User: Which surface of this target, a DUF4327 domain-containing protein from Nostocales, does the nanobody cover?

Target: MIQQVIHPMVKLQRNVQSLVESNIIKPNDRIWKIALLYGDEWQHWKQELLDFGFSTQDPIGDLLAVEKWDDD

Starting nanobody: EVQLVESGGGLVQPGGSLRLSCAASGRISRRYAWAWFRQAPGQEREFVAGIRRLVTTTLYADSVRGRFTNSRDNSKNTLYLQMNSLRAEDTAVYYCAAGRFDAYGLRYLPENMAYWGQGTLVTVSS

Here is the predicted structure of the unmutated complex.
């Protein structure tokens, strides 16, 4: 099967999923807790999340549940 | 271009119920939220209820919390507002809108909406 180019937000999801699987964070934790994951890059990812309508107070589980990021 | 068309408004007695529908004519961006606003004569448009595309939580104005239920049917590209226990102060033109949620202020601002419907009148009168 030929797959399309992976949306950049999928990379964020994979990294956050790995932290959940390692019990470092939980799906009920708030999105602001992933700031430690990205250090200097957090402002970029925060802006992307805000552009998709996520606040830093939303649960990480909502981020992980997104199946498709493009509108096509 | 997305067009939003409201329906379901009408005249109802206090304590009664109405269900509003908002049909969208195209795909609303995953970056947008979808919301109801209302405007009584001589008043500014005020937020009623909104749902974000990717977040499970629905936000309600305090004045309608517990009485109104906002929901979305993606297969029909339609937003619903179930209004129960209606009061005279709920009388207004109800507007459907889609646009960006203010994630810093945790609120829906009319100036951030990209698309508006024409409105549907709800009158609550004995």
């Amino acid at each position: 099967m030929i797959q399309q180019v992976i949306h950049p937000m999928v990379k964020l999801q994979r990294n956050v999923q790995s932290l959940v699987e390692s019990n470092i964070i939980k799906p009920n934790d708030r999105i602001w807790k992933i700031a430690l994951l990205y250090g200097d890059e957090w402002q970029h990812w925060k802006q992307e999340l805000l552009d998709f309508g996520f606040s830093t107070q939303d649960p990480i589980g909502d981020l992980l549940a997104v199946e498709k990021w493009d509108d096509d | 271009e997305v067009q939003l068309v409201e329906s379901g408004g009408g005249l109802v007695q206090p304590g009664g119920s109405l269900r509003l529908s908002c049909a969208a004519s195209g795909r609303i961006s995953r970056r947008y939220a979808w919301a109801w606003f209302r405007q009584a004569p001589g008043q500014e448009r005020e937020f009623v209820a909104g749902i974000r595309r990717l977040v499970t939580t629905t936000l309600y104005a305090d004045s309608v919390r517990g009485r109104f239920t906002n929901s979305r049917d993606n297969s029909k590209n339609t937003l619903y507002l179930q209004m129960n226990s209606l009061r005279a102060e709920d009388t207004a033109v109800y507007y459907c809108a889609a646009g960006r949620f203010d994630a810093y202020g945790l609120r829906y601002l009319p100036e951030n909406m990209a698309y508006w419907g024409q409105g549907t009148l709800v009158t609550v009168s004995s």

Model: It covers an acidic, partly hydrophobic stretch from L50 to the target's C-terminal tail, made of helix and loop. Numbering is sequential along each chain, not an antibody scheme. All structures and binding changes here are computed by a prediction model, not measured at the bench.

User: What happens with R to Y at position 30 and R to N at position 31 in the binder's CDR1?

Model: The variant ranks worse than the start. Binder R30 hydrogen bonds to the backbone of target K68 and D70, and R31 rests against target D51 and F52. The variant has no reliable pose, so the cause is unclear, though losing two positive charges beside an acidic surface may contribute.

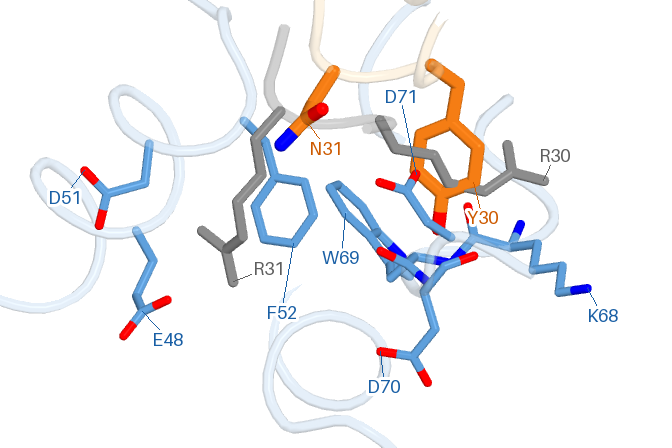
R to Y at position 30 and R to N at position 31 near target F52 and W69, with old side chains gray, new ones orange and target residues blue. Here and below, any dashes link polar atoms that lie close in one sampled model; the description keeps to bonds found in a majority of the models.

User: And S to R at position 29 with Y to Q at position 104?

Model: Predicted affinity rises, making this the current lead. Binder R29 turns a hydrogen bond with target D71 into a salt bridge, which plausibly suits the acidic tail. In CDR3, Y104 lies against target L50, whereas Q104 only grazes K46 and L50. Nearby, binder A103 gains contact with target G53, and L106 with S55. Either swap could be responsible.

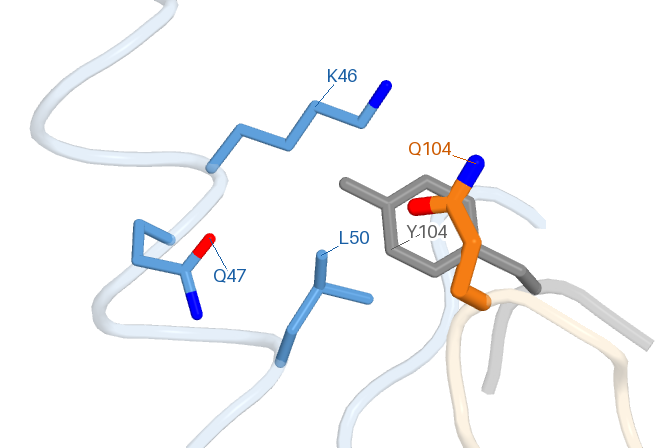
Y to Q at position 104, beside target K46, Q47 and L50.

User: What about R to K at position 31 and L to R at position 106?

Model: The ranking is essentially unchanged, so neither is kept. Binder K31 touches target D51 as well as F52. R106 retains the leucine's contacts with target S55 and Q57, adding a hydrogen bond to S55 and a salt bridge to D58. These extra contacts bring no net predicted gain.

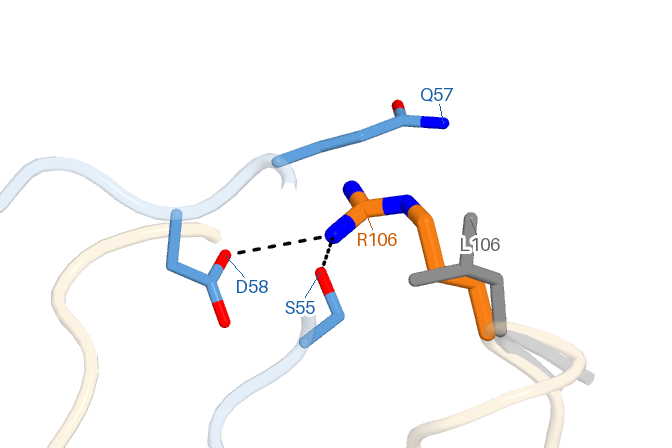
L to R at position 106, with target S55, Q57 and D58.

User: How does R to K at position 52 fare with F to P at position 101?

Model: It scores far below the current lead, with no dependable pose. Binder R52, in CDR2, bonds to the backbone of target G53 and pairs with D58, while F101 only brushes G53. Lysine may be unable to bridge both partners, or proline may distort CDR3.

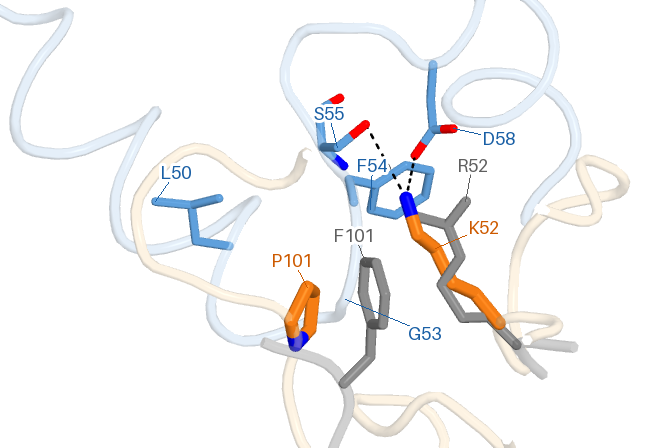
R to K at position 52 and F to P at position 101, near target G53 and D58.

User: Suppose we take A to L at position 103 and L to Q at position 106?

Model: The predicted effect is strongly negative, and the binder's placement becomes uncertain. Its A103 nestles against target L50, G53 and S55, where leucine may not fit. Glutamine also replaces a hydrophobic side chain lying on target S55 and Q57, so the blame cannot be assigned.

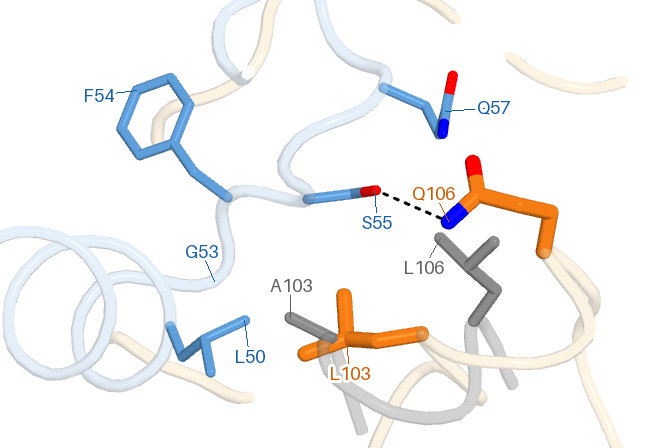
A to L at position 103 and L to Q at position 106, by target L50, G53, S55 and Q57.

User: What do T to V at position 57 and R to K at position 100 do?

Model: The variant ranks level with the current lead, which stays. Binder position 57 is peripheral: threonine skims target D62, and valine skims D58, P59 and D62. K100 loses the arginine's hydrogen bond to the target's D51 backbone, suggesting that this bond is dispensable, at least while the charge remains.

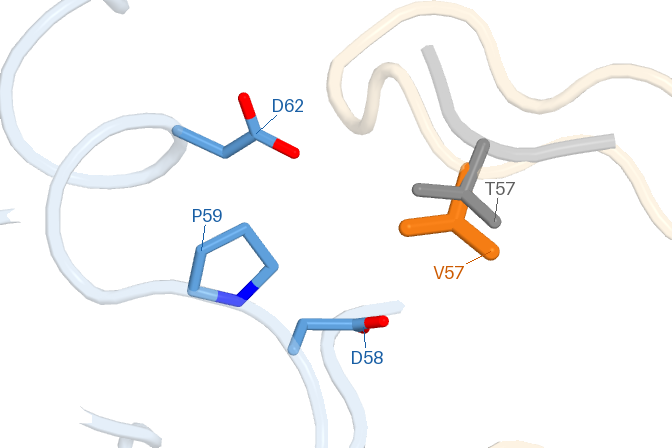
T to V at position 57, near target D58, P59 and D62.

User: And A to P at position 103 with Q to V at position 104?

Model: The modelled interface deteriorates. Binder P103 still meets target L50 and S55 but loses G53, and binder L106 slips off S55. V104, like the glutamine, hardly reaches the target. Proline's rigid ring may shift the loop, although valine could contribute.

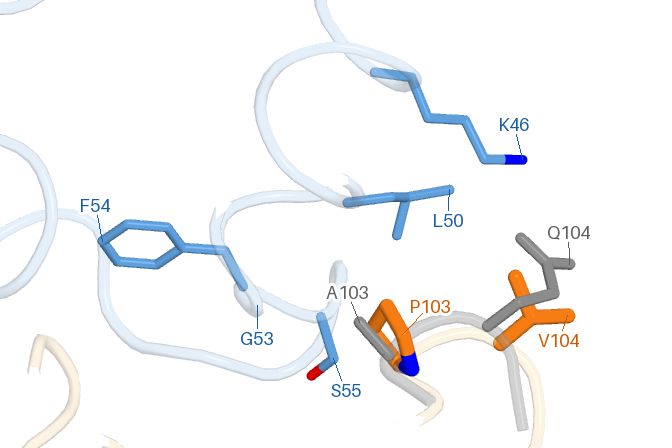
A to P at position 103 and Q to V at position 104, beside target L50, G53 and S55.

User: What about R to K at position 31 with R to G at position 100?

Model: Predicted affinity falls steeply, and no trustworthy pose emerges. In the current lead, binder R31 touches target F52 and R100 bonds to the D51 backbone. Since K31 is tolerated alongside R106, glycine is the likelier culprit, perhaps by removing charge and loosening CDR3.

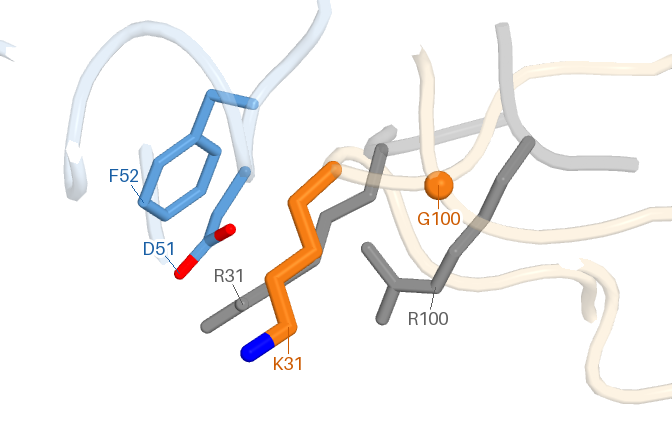
R to K at position 31 and R to G at position 100, near target D51 and F52.

User: How about R to Q at position 53 and T to S at position 56?

Model: This variant ranks better and becomes the current lead. Binder S56 hydrogen bonds to target D62 through backbone and side chain, restoring bonds that T56 makes in the starting design but not in the outgoing lead. Neither residue at binder position 53 holds a steady contact. Binder R31 also gains a salt bridge to target D71, while R30 stops resting on W69 and D71. The gain cannot be pinned on one swap.

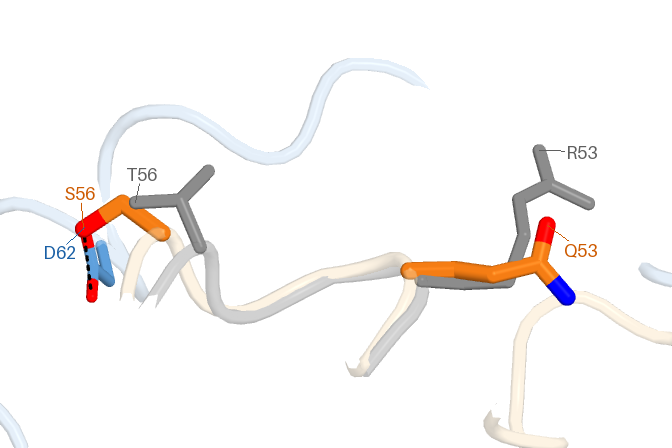
T to S at position 56 and R to Q at position 53, with target D62.

User: What follows from L to V at position 54 and V to T at position 55?

Model: The modelled interface deteriorates sharply. Binder L54 sits among target F52, F54 and V66; the shorter valine touches W69 but loses F52. T55 keeps target F54 but lets go of D58, and binder S56 loses both bonds to D62. A shorter, more polar CDR2 tip seems to fit this hydrophobic patch poorly.

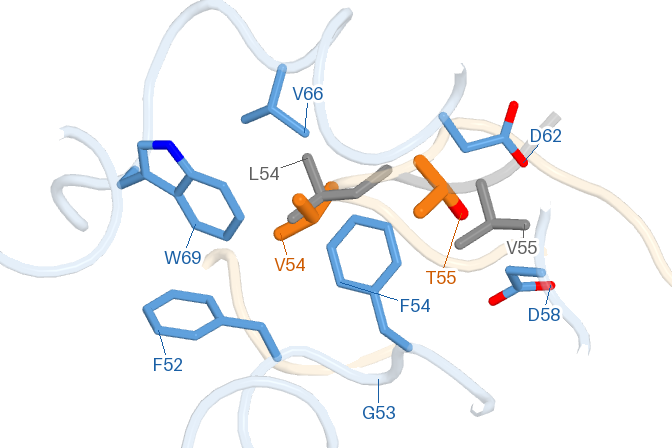
L to V at position 54 and V to T at position 55, among target F52, F54, V66 and W69.

User: And R to I at position 52 with A to S at position 103?

Model: It ranks far worse, without a credible pose. Isoleucine cannot make binder R52's bonds to target G53 and D58, and serine brings a hydroxyl to where A103 meets target L50. Both variants that replace R52 fare badly, which suggests it matters, though each carries a second swap.

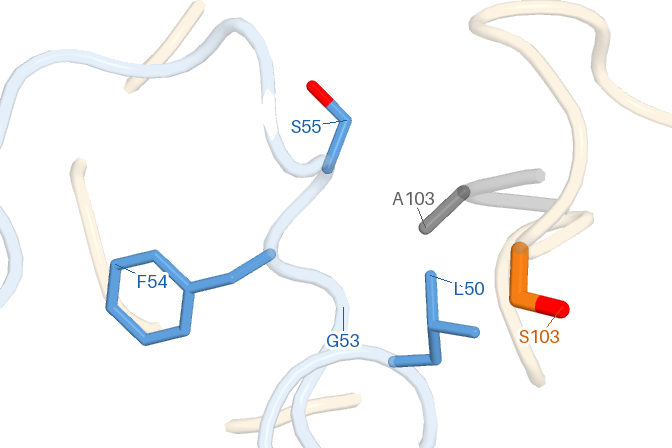
A to S at position 103, laid onto the earlier design's pose, near target L50, G53 and S55.

User: What about R to K at position 31 with L to I at position 54?

Model: The result is a large drop in predicted affinity. Binder K31 gives up the salt bridge to target D71 and touches D51 and F52. I54 keeps the leucine's partners and adds W69, yet binder V55 loses target D58 and S56 loses its bonds to D62. As with valine, branching close to the backbone may displace CDR2.

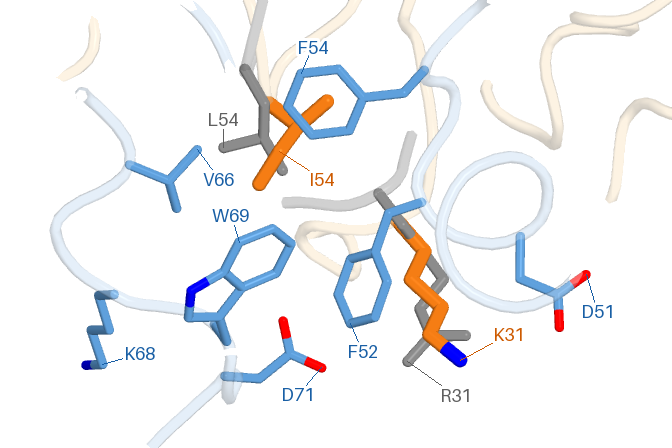
L to I at position 54 and R to K at position 31, with target F52, F54, V66 and D71.

User: And R to I at position 30 with R to K at position 31?

Model: The predicted effect is positive, and this becomes the current lead. Binder I30 lies against target W69 and D71 and keeps the backbone hydrogen bond to D71. It gives up the arginine's bond to D70, but also removes a positive charge beside target K68, which may help. K31 again touches D51 and F52. Since both variants share K31, this points to I54 as the trouble in the previous one.

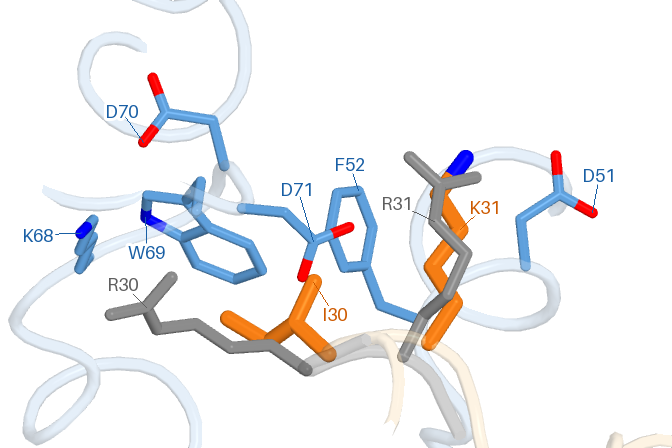
R to I at position 30 and R to K at position 31, near target F52, K68, W69 and D71.

User: How do A to G at position 103 and Q to S at position 104 compare?

Model: Predicted affinity holds about steady, and neither is adopted. Binder G103 trades alanine's packing on target L50 and G53 for glancing contacts, while S104 stays at the fringe of L50. Binder I30 picks up target F52. Position 103 apparently tolerates shrinking better than growing.

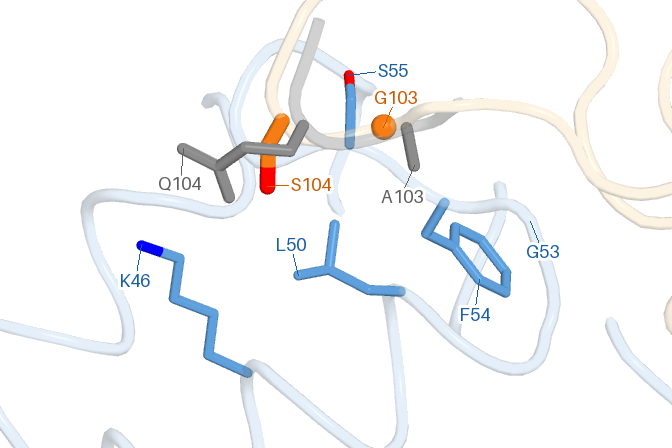
A to G at position 103 and Q to S at position 104, by target K46, L50 and S55.

User: What of I to L at position 30 and R to E at position 100?

Model: The variant scores below the current lead. Binder L30 reproduces the isoleucine's contacts with target W69 and D71, whereas E100 loses the bond to D51. Lysine loses that bond with no net cost, so a negative charge near an acidic surface is the more plausible explanation.

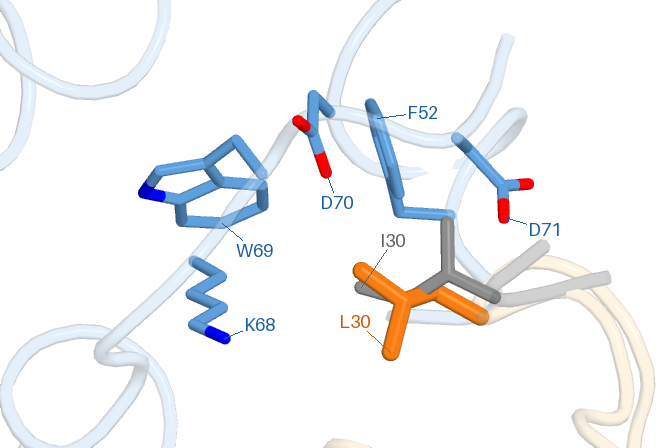
I to L at position 30, beside target W69 and D71.

User: And R to H at position 29 with L to F at position 106?

Model: It ranks worse. Binder R29 by now only grazes target D71, as does histidine, and F106 rests on target S55 just as leucine does. The contacts do not explain the decline.

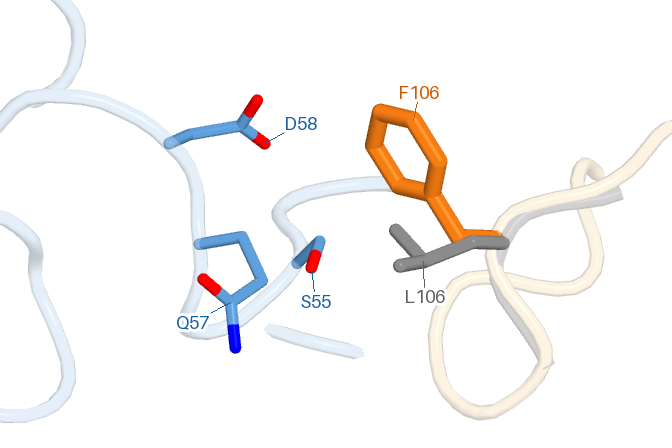
L to F at position 106, with target S55, Q57 and D58.

User: What about S to T at position 56 and Y to F at position 108?

Model: The predicted effect is neutral, so the current lead stands. Binder T56 makes both of serine's hydrogen bonds to target D62 and adds some packing, so either hydroxyl residue seems to serve. Neither aromatic residue at binder position 108 engages the target steadily.

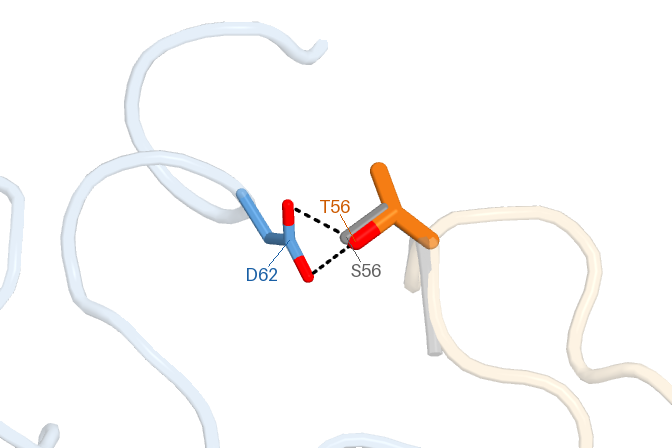
S to T at position 56, facing target D62.

User: Which design comes out best, and what does this target want?

Model: The best carries R29, I30, K31, Q53, S56 and Q104. It ranks far better than the start, with a moderately confident predicted interface.

Best design: EVQLVESGGGLVQPGGSLRLSCAASGRIRIKYAWAWFRQAPGQEREFVAGIRQLVSTTLYADSVRGRFTNSRDNSKNTLYLQMNSLRAEDTAVYYCAAGRFDAQGLRYLPENMAYWGQGTLVTVSS

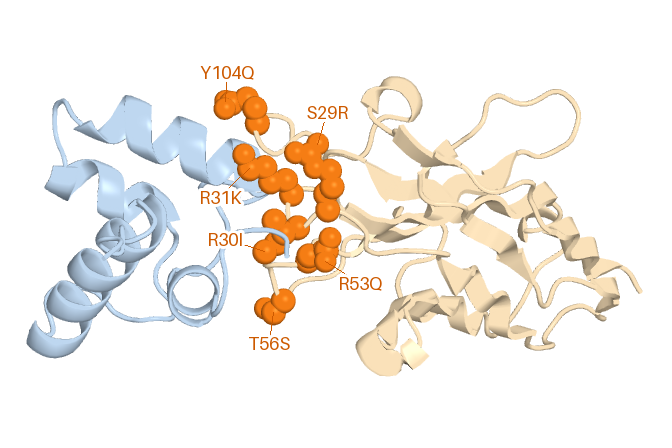
The whole final complex, target pale blue and binder pale orange, with side chains that differ from the start as orange spheres.

Because the swaps come in pairs, preferences at single positions are inferences. In the binder's CDR2, the predictions favor R52 reaching target G53 and D58, L54 and V55 covering the hydrophobic patch around target F54, and serine or threonine at 56 bonding to D62. In CDR1, they favor isoleucine at 30 against target W69 and a basic residue at 31 by D51 and F52, with binder R27 pairing with target D72. In CDR3, they favor a positive charge at 100, alanine or glycine at 103, and leucine or arginine at 106 against target S55.

They argue against replacing binder R52, placing valine or isoleucine at 54, putting glycine or an acid at 100, and using anything larger than alanine at 103.